# An antibody Fv against an acyl carrier protein, mutation by mutation

The starting design is an antibody Fv that sits against an acyl carrier protein from Actinomycetes, covering the target's last helix, the tail that follows it and a neighbouring loop.

Target sequence: MSTQLTLDELKEFLARAVGEDESVDLDGDVLDTNLMDLGFDSLAIIDTTSRLERHFKIKIPESAAADIETPRHLLDLVNQQVALAGSTV

Starting design: VH: QVQLVQSGAEVKKPGASVKVSCKASGYTFEDSRINWMRQAPGQGLEWMGWIYTFDGDDTYADKFQGRVTFTLDTSISTAYMELSRLRSDDTAVYYCARRPLYVLSIEDWNEIWGQGTLVTVSS VL: DVVMTQSPLSLPVTLGQPASISCRSSQSLDFYDGLNFLHWYLQKPGQSPQLLIYLASYRFSGVPDRFSGSGSGTDFTLKISRVEAEDVGVYYCMQGLQLPPTFGQGTKLEIK

Predicted complex (target, then binder):
Amino acid sequence: MSTQLTLDELKEFLARAVGEDESVDLDGDVLDTNLMDLGFDSLAIIDTTSRLERHFKIKIPESAAADIETPRHLLDLVNQQVALAGSTV
Amino acid sequence: QVQLVQSGAEVKKPGASVKVSCKASGYTFEDSRINWMRQAPGQGLEWMGWIYTFDGDDTYADKFQGRVTFTLDTSISTAYMELSRLRSDDTAVYYCARRPLYVLSIEDWNEIWGQGTLVTVSS
Amino acid sequence: DVVMTQSPLSLPVTLGQPASISCRSSQSLDFYDGLNFLHWYLQKPGQSPQLLIYLASYRFSGVPDRFSGSGSGTDFTLKISRVEAEDVGVYYCMQGLQLPPTFGQGTKLEIK
């Protein structure tokens, strides 16, 4: 059973990347909002990406990861890699 | 170029074990998933499981759980499949196949198969 | 397990004529963005399987353009526009969406 990443799941991964003293508002349609405008710095994005790689057993190419700016871009990149590398033979 | 080279044919008796090697060349070994399949004479293909080369995480088909073990030797870019308690219906050609974990686009899909290893189990 | 059913199982074809092979899955193979995890392989006599078509319709590198794949969901087709002598062998469809990956029974293509 292959499982694709949903936006709700992505929000959960993103929320875990911020410190306990911080909260971010991911309610509503944030799909195309810049991640830094949502409160996620480069370290949070890198941490989230690494956790997604471990969870889905994928590798996100470094060149593609450098262009992550929005939740939609990260969602599409993960699901593309799940389709291309993370499923079977 | 890029290839997977498997060890040579084996003849075994029931109850023995066999270990098939699959050596990679021409690409980074650690960025792959190695699948193992088999094909009994005159039959179709059957998936046995896979192993991720970067962390050794393995998954086995239920039919083989408890009899098959996948291992790696990253220093020589080689994956191994060991099947124990062999019986005559394990006679088959065994294949390894590789999928890279780094694929930038759909058009870059890649898959490499080894040449196959015949294992014959007979008394 | 997802059951893959091919038809026909034996396919005698005249050189230069078209050929068509059907593959049905017991469950939908649809995934993200309309991708279908259905792959086609050719196993020539005495050789290992070689990939022809991946994700239902994408031609693998080096595969001649006379090969094409189509379909979605549960029904898939491989077509060869003009069969050549080198096309002889057993064709397999395979689903890669759910564990365990499963193969069709094979279609043996022969020149008559």

All structures and binding outcomes here come from computation, and none has been measured. Numbering runs sequentially along each chain rather than following an antibody scheme. Binder residues are marked VH or VL, and numbered residues without a chain label belong to the target.

CDR-H2 meets the target's loop, where VH Asp55 and VH Asp57 form salt bridges with Lys57. CDR-H3 stretches from Lys59 and Pro61 to Leu84 on the helix, while CDR-L1 covers Gln4, Asp76 and Ala83. VH Arg33 and VH Arg99 hydrogen-bond to the backbone of the tail, which ends at Val89.

Each trial makes one mutation in the template, meaning the best design so far.

## Trial 1: VH asparagine 35 to serine

Is this mutation likely to harm binding?

Prediction: No, it is likely neutral, and the template stays. Asparagine in CDR-H1 rests against Val89. The shorter serine keeps that contact and adds a hydrogen bond to the Val89 backbone. Other bonds to the tail appear, but VH Trp50 and VH Arg99 lose packing there, so the changes may cancel.

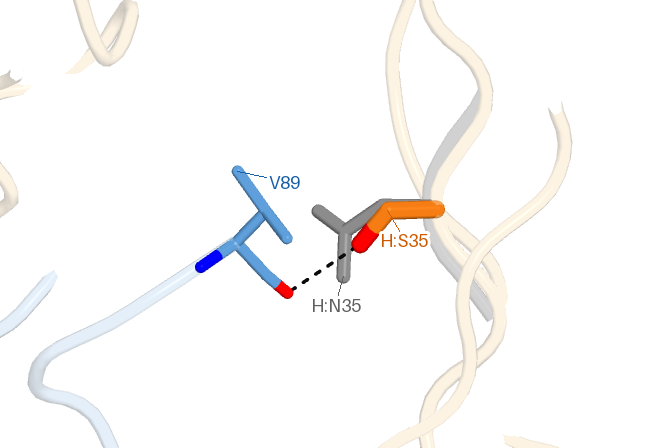
VH asparagine 35 to serine, with the old binder laid onto the new pose, the old side chain gray, the new one orange and target Val89 blue. Only one of the repeated predictions is pictured each time, with dashes for its possible hydrogen bonds; the discussion ignores those that don't recur across predictions.

## Trial 2: VH glutamate 111 to tryptophan

With tryptophan here, is the binder expected to attach better than before?

Prediction: No, it attaches less well, so glutamate stays. This CDR-H3 glutamate lies against Val89. The variant cannot be placed reliably on the target, leaving its contacts unknown. A bulky indole may crowd the end of the tail.

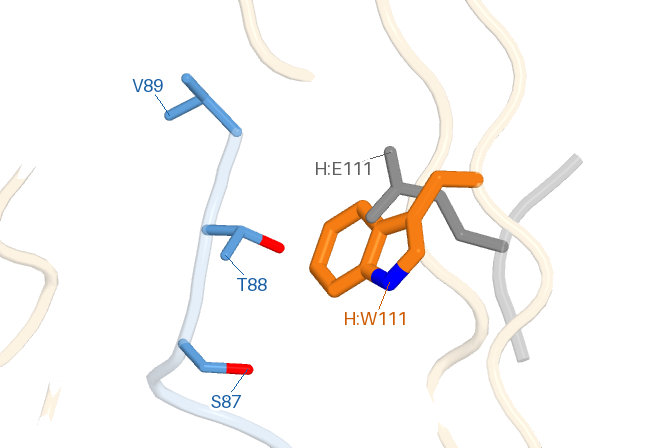
VH glutamate 111 to tryptophan, near target Ser87, Thr88 and Val89.

## Trial 3: VH tryptophan 50 to histidine

Does histidine disrupt the modelled association with the target?

Prediction: No, association is essentially unaffected, and the template is unchanged. Tryptophan in CDR-H2 leans on Thr88, which the smaller histidine only grazes. Meanwhile, VH Leu101 gains a backbone hydrogen bond with Lys59. The large ring seems dispensable in this template.

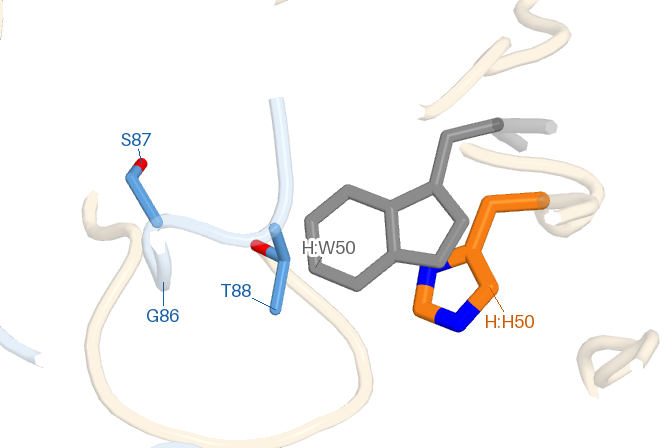
VH tryptophan 50 to histidine, beside target Gly86, Ser87 and Thr88.

## Trial 4: VH tryptophan 109 to glutamine

Does glutamine give better predicted affinity than the template has?

Prediction: No, affinity is about equal, and glutamine is not adopted. Tryptophan in CDR-H3 packs against Leu84. Glutamine instead hydrogen-bonds to the Leu84 backbone and to Ser87, and touches Thr88. Polar groups must shed water to form such bonds, which may explain why they bring no net gain.

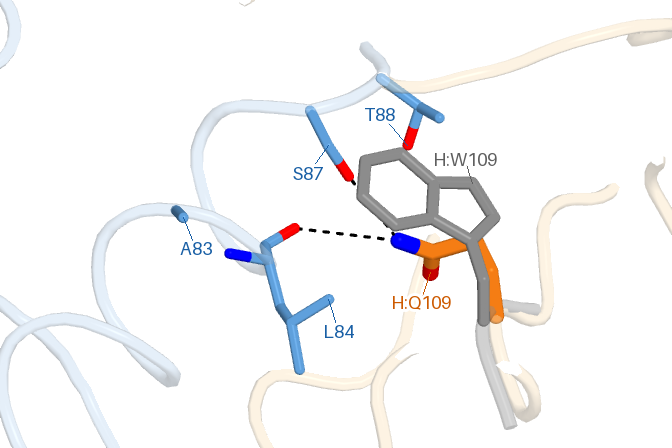
VH tryptophan 109 to glutamine, with target Ala83, Leu84, Ser87 and Thr88.

## Trial 5: VH tryptophan 109 to leucine

Is leucine at the same position likely to harm binding?

Prediction: No, it is likely beneficial, and this variant becomes the template. Leucine only brushes Leu84, where tryptophan makes fuller contact. However, VH Arg33 now reaches Gly86, and VH Arg99 bonds to Ser87. A smaller nonpolar side chain may let the tail settle without placing a polar group beside Leu84.

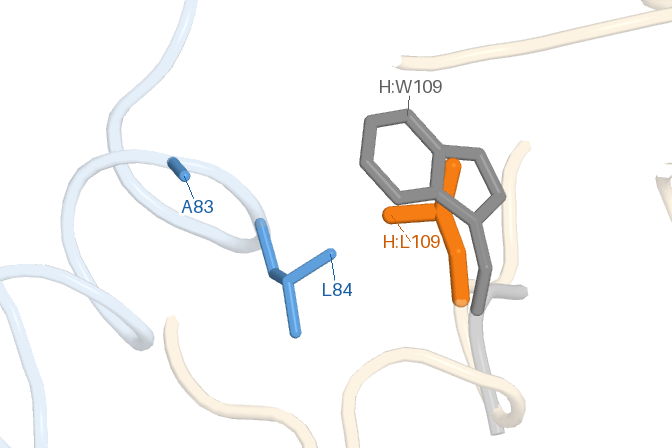
VH tryptophan 109 to leucine, next to target Ala83 and Leu84.

## Trial 6: VH arginine 99 to asparagine

Would you expect the binder to attach better after this mutation?

Prediction: No, it attaches about as before, and arginine is retained. This CDR-H3 arginine bonds to Ser87 and to the backbones of Leu84 and Val89. Asparagine replaces all that with a hydrogen bond to Thr88, while VH Phe54 gains contact with Lys57. The arginine's network appears replaceable.

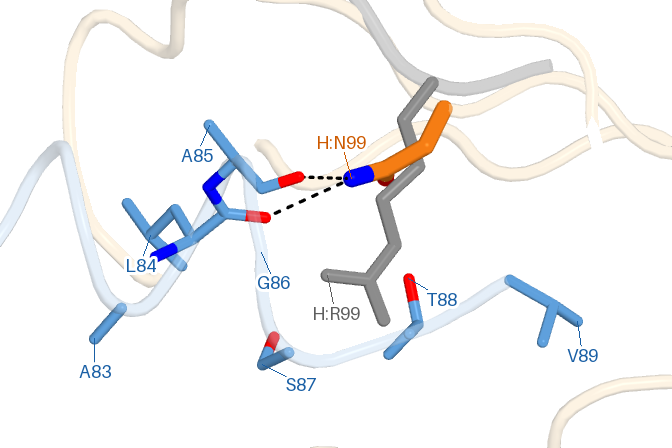
VH arginine 99 to asparagine, along target Ala83 through Val89.

## Trial 7: VH arginine 99 to leucine

Does leucine here disrupt the computed association?

Prediction: No, association is much the same, and the template stands. Leucine gives up arginine's hydrogen bonds and lies against Ala85 and Gly86, while VH Glu111 picks up a bond to the Val89 backbone. Charged, polar and nonpolar residues all fare alike here, suggesting that the tail adapts to each.

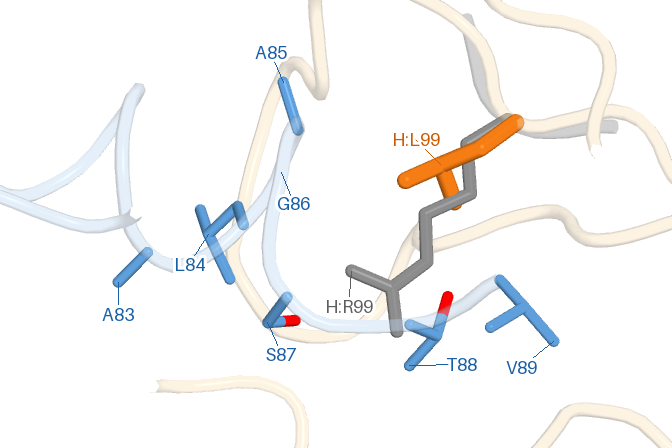
VH arginine 99 to leucine, along target Ala83 through Val89.

## Trial 8: VL phenylalanine 31 to asparagine

Does asparagine improve on the template's predicted affinity?

Prediction: No, affinity is poorer, so phenylalanine remains. Its ring in CDR-L1 spans Gln4, Val82 and Ala83, whereas asparagine scarcely reaches Thr3. The neighbouring VL Tyr32 also loses its packing and hydrogen bond with Asp76. A small amide probably cannot replace the ring over this largely nonpolar patch.

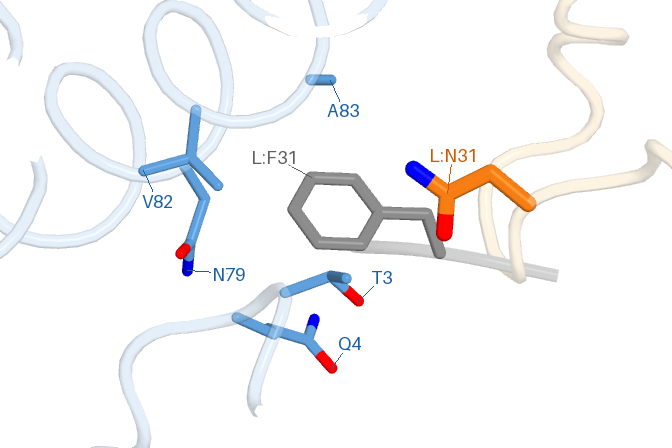
VL phenylalanine 31 to asparagine, with target Thr3, Gln4, Asn79, Val82 and Ala83.

## Trial 9: VL phenylalanine 37 to tyrosine

Is tyrosine at this position likely to harm binding?

Prediction: Yes, it is likely very harmful, and the template is kept. Phenylalanine in CDR-L1 sits against Ala83 and Ser87. The tyrosine variant yields no dependable pose, so any explanation is tentative. Its added hydroxyl may lack room or a bonding partner.

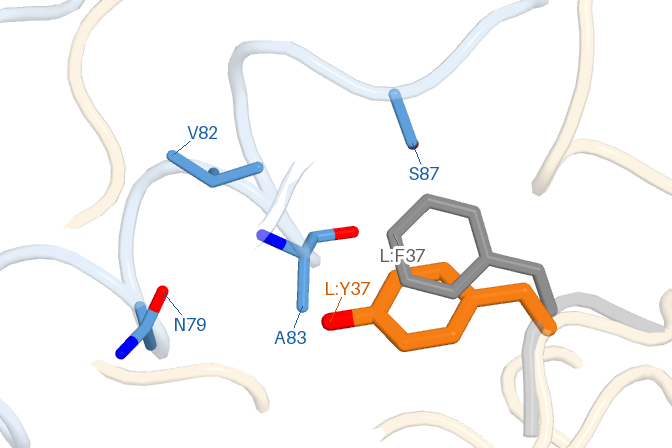
VL phenylalanine 37 to tyrosine, with the variant laid onto the earlier design's pose near target Asn79, Val82, Ala83 and Ser87.

## Trial 10: VH tyrosine 102 to serine

Can you say whether the modelled binder attaches better with serine here?

Prediction: No, it attaches about as before, and serine is not carried forward. Tyrosine in CDR-H3 contacts Lys59, Pro61 and Gln81, while serine keeps only Lys59. The ring's extra packing seems to contribute little overall.

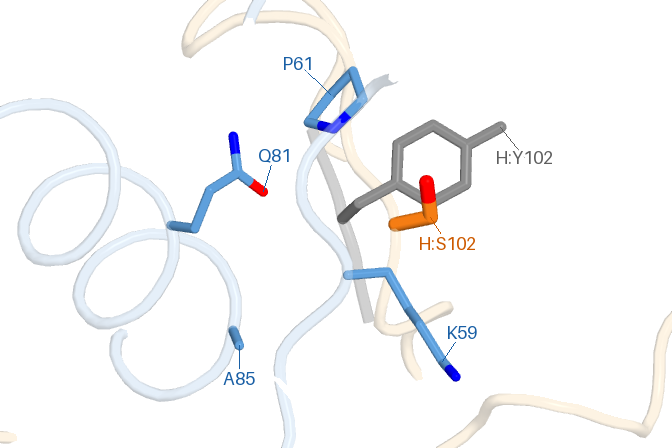
VH tyrosine 102 to serine, among target Lys59, Pro61, Gln81 and Ala85.

## Trial 11: VH proline 100 to aspartate

Is aspartate expected to disrupt association with the target?

Prediction: No, association is about unchanged, and proline stays. Proline makes only glancing contact with Ala85, and aspartate finds no lasting partner. Small shifts occur around Gly86 and Ser87. This CDR-H3 position probably tolerates a charge because it hardly engages the target.

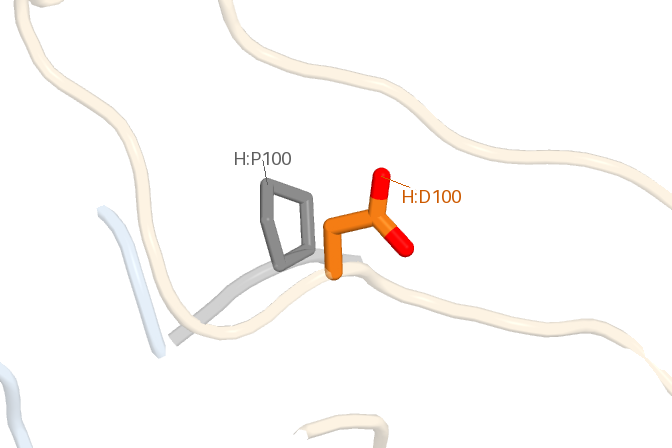
VH proline 100 to aspartate, with no target residue close enough to draw.

## Trial 12: VH tyrosine 52 to leucine

Does leucine give better computed affinity than the template has?

Prediction: Yes, affinity is better, and the mutation joins the template. Both side chains pack against Lys57 from CDR-H2. With leucine, VH Arg33 gains a bond to the Lys57 backbone and VH Tyr102 reaches Ala64, although VH Asp55 loses its salt bridge. Leucine may suit the lysine's hydrocarbon stem while leaving its backbone more accessible.

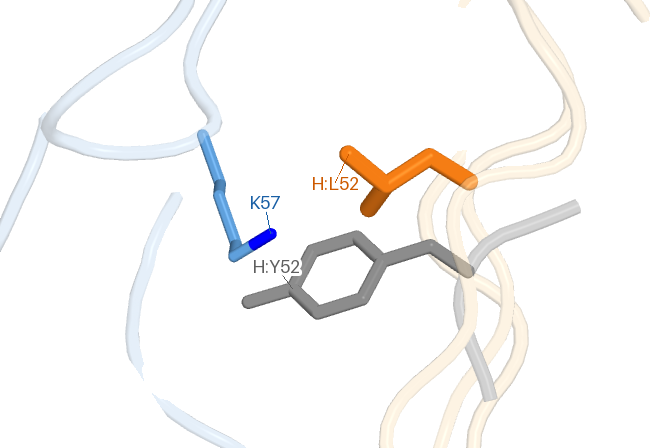
VH tyrosine 52 to leucine, beside target Lys57.

## Trial 13: VL phenylalanine 37 to leucine

Is this mutation likely to be harmful to binding?

Prediction: No, it is likely beneficial, and it is carried forward. Phenylalanine in this template touches Val82, Ala83 and Ser87, while leucine touches only Ala83. The contacts alone do not explain the gain. Taken with the tyrosine result, it suggests a tight site that prefers a smaller nonpolar residue.

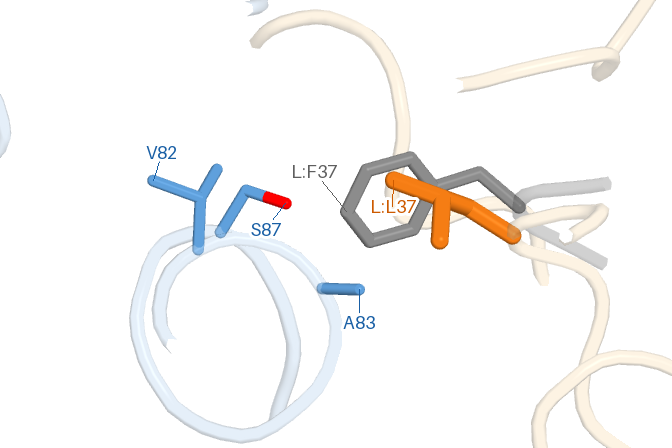
VL phenylalanine 37 to leucine, facing target Val82, Ala83 and Ser87.

## Trial 14: VH tyrosine 102 to glycine

After this mutation, would you expect the binder to attach better?

Prediction: Yes, it attaches better, giving a new template. Tyrosine's packing against Lys59, Pro61 and Gln81 gives way to hydrogen bonds from the glycine backbone to Gln81 and the Lys59 backbone. VH Leu101 loses its own bond to Lys59, while VH Asp31 gains contact there. Since serine is neutral in an earlier template, the benefit may come from glycine's backbone freedom more than from removing the ring.

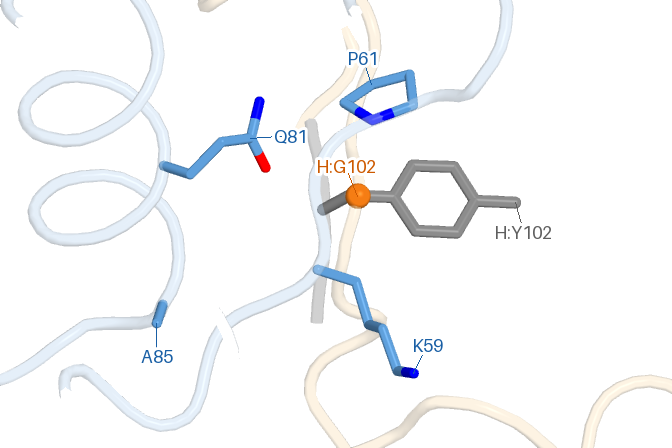
VH tyrosine 102 to glycine, among target Lys59, Pro61, Gln81 and Ala85.

## Trial 15: VL tyrosine 54 to lysine

Does lysine disrupt the binder's modelled association?

Prediction: Yes, association is severely disrupted, so tyrosine stays. Neither residue at this framework position holds a steady target contact, so direct contacts do not explain the loss. Elsewhere, the tail's contacts rearrange, VL Phe31 loses Asn79 and VL Tyr32 loses Leu75. The tyrosine may support nearby binding loops in a way that a flexible, charged lysine cannot.

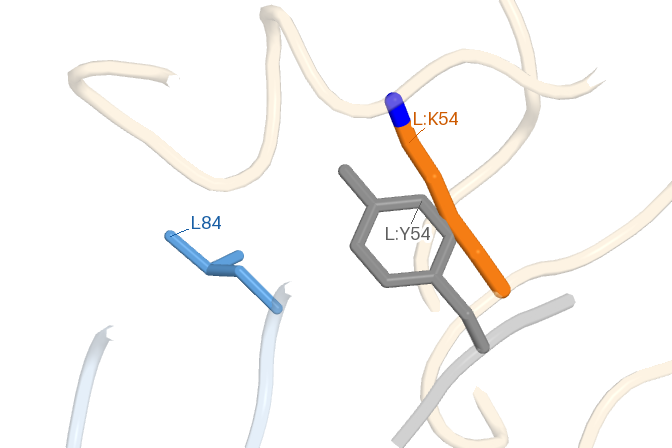
VL tyrosine 54 to lysine, near target Leu84.

## Trial 16: VH leucine 109 to tryptophan

Does tryptophan give better predicted affinity than the current template has?

Prediction: No, affinity is poorer, and leucine is kept. Leucine now packs against Leu84. Tryptophan does too and adds Gly86, but VL Leu55 loses contact with Ala83. As in trial 5, leucine ranks higher, perhaps because the indole's bulk disturbs the fit around the end of the helix.

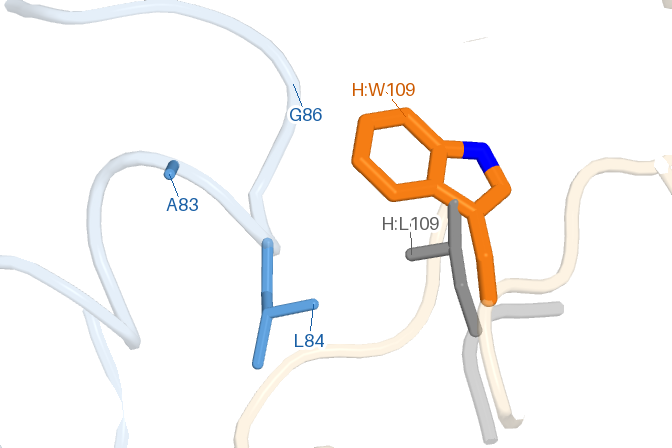
VH leucine 109 to tryptophan, with target Ala83, Leu84 and Gly86.

## The best design

Final sequence: VH: QVQLVQSGAEVKKPGASVKVSCKASGYTFEDSRINWMRQAPGQGLEWMGWILTFDGDDTYADKFQGRVTFTLDTSISTAYMELSRLRSDDTAVYYCARRPLGVLSIEDLNEIWGQGTLVTVSS VL: DVVMTQSPLSLPVTLGQPASISCRSSQSLDFYDGLNLLHWYLQKPGQSPQLLIYLASYRFSGVPDRFSGSGSGTDFTLKISRVEAEDVGVYYCMQGLQLPPTFGQGTKLEIK

The best design, from trial 14, combines VH tyrosine 52 to leucine, VH tyrosine 102 to glycine, VH tryptophan 109 to leucine and VL phenylalanine 37 to leucine. Its predicted binding is far better than that of the starting design, and its interface is modelled with confidence.

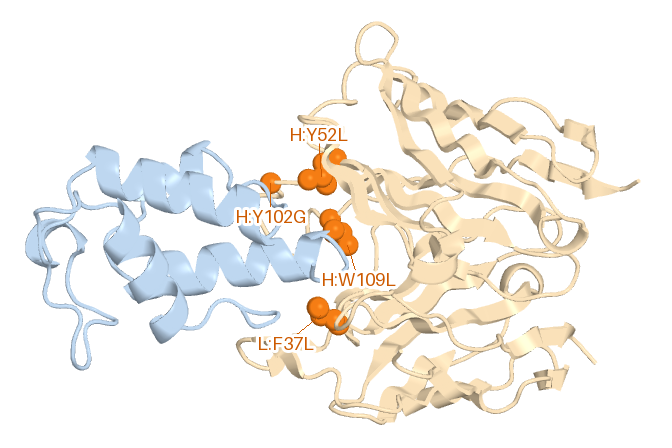
The whole final complex, with the target pale blue, the binder pale orange and side chains that differ from the start shown as orange spheres.

## What this target wants from a binder

On the target's last helix, the predictions favor nonpolar side chains of moderate size, with VH Leu109 against Leu84 and VL Leu37 against Ala83. VH Val103 and VH Ile106 also surround Leu84. Rings suit the adjoining surface, where VL Phe31 covers Gln4, Val82 and Ala83, and VL Tyr32 bonds to Asp76.

At the loop from Lys57 to Pro61, they favor VH Leu52 against Lys57 and VH Gly102 pairing with the Lys59 backbone. VH Asp57 supplies a salt bridge to Lys57, and VH Arg33 links the loop to Ser87 in the tail, though neither position is varied here. Along the tail, VH positions 35, 50 and 99 accept the alternatives tried, and extra hydrogen bonds do not reliably help.

The predictions argue against tryptophan at VH 109 or VH 111, tyrosine at VL 37, asparagine at VL 31 and lysine at VL 54. They favor trimming bulky rings where space appears tight, while keeping those that cover the helix or seem to support the binder's own loops.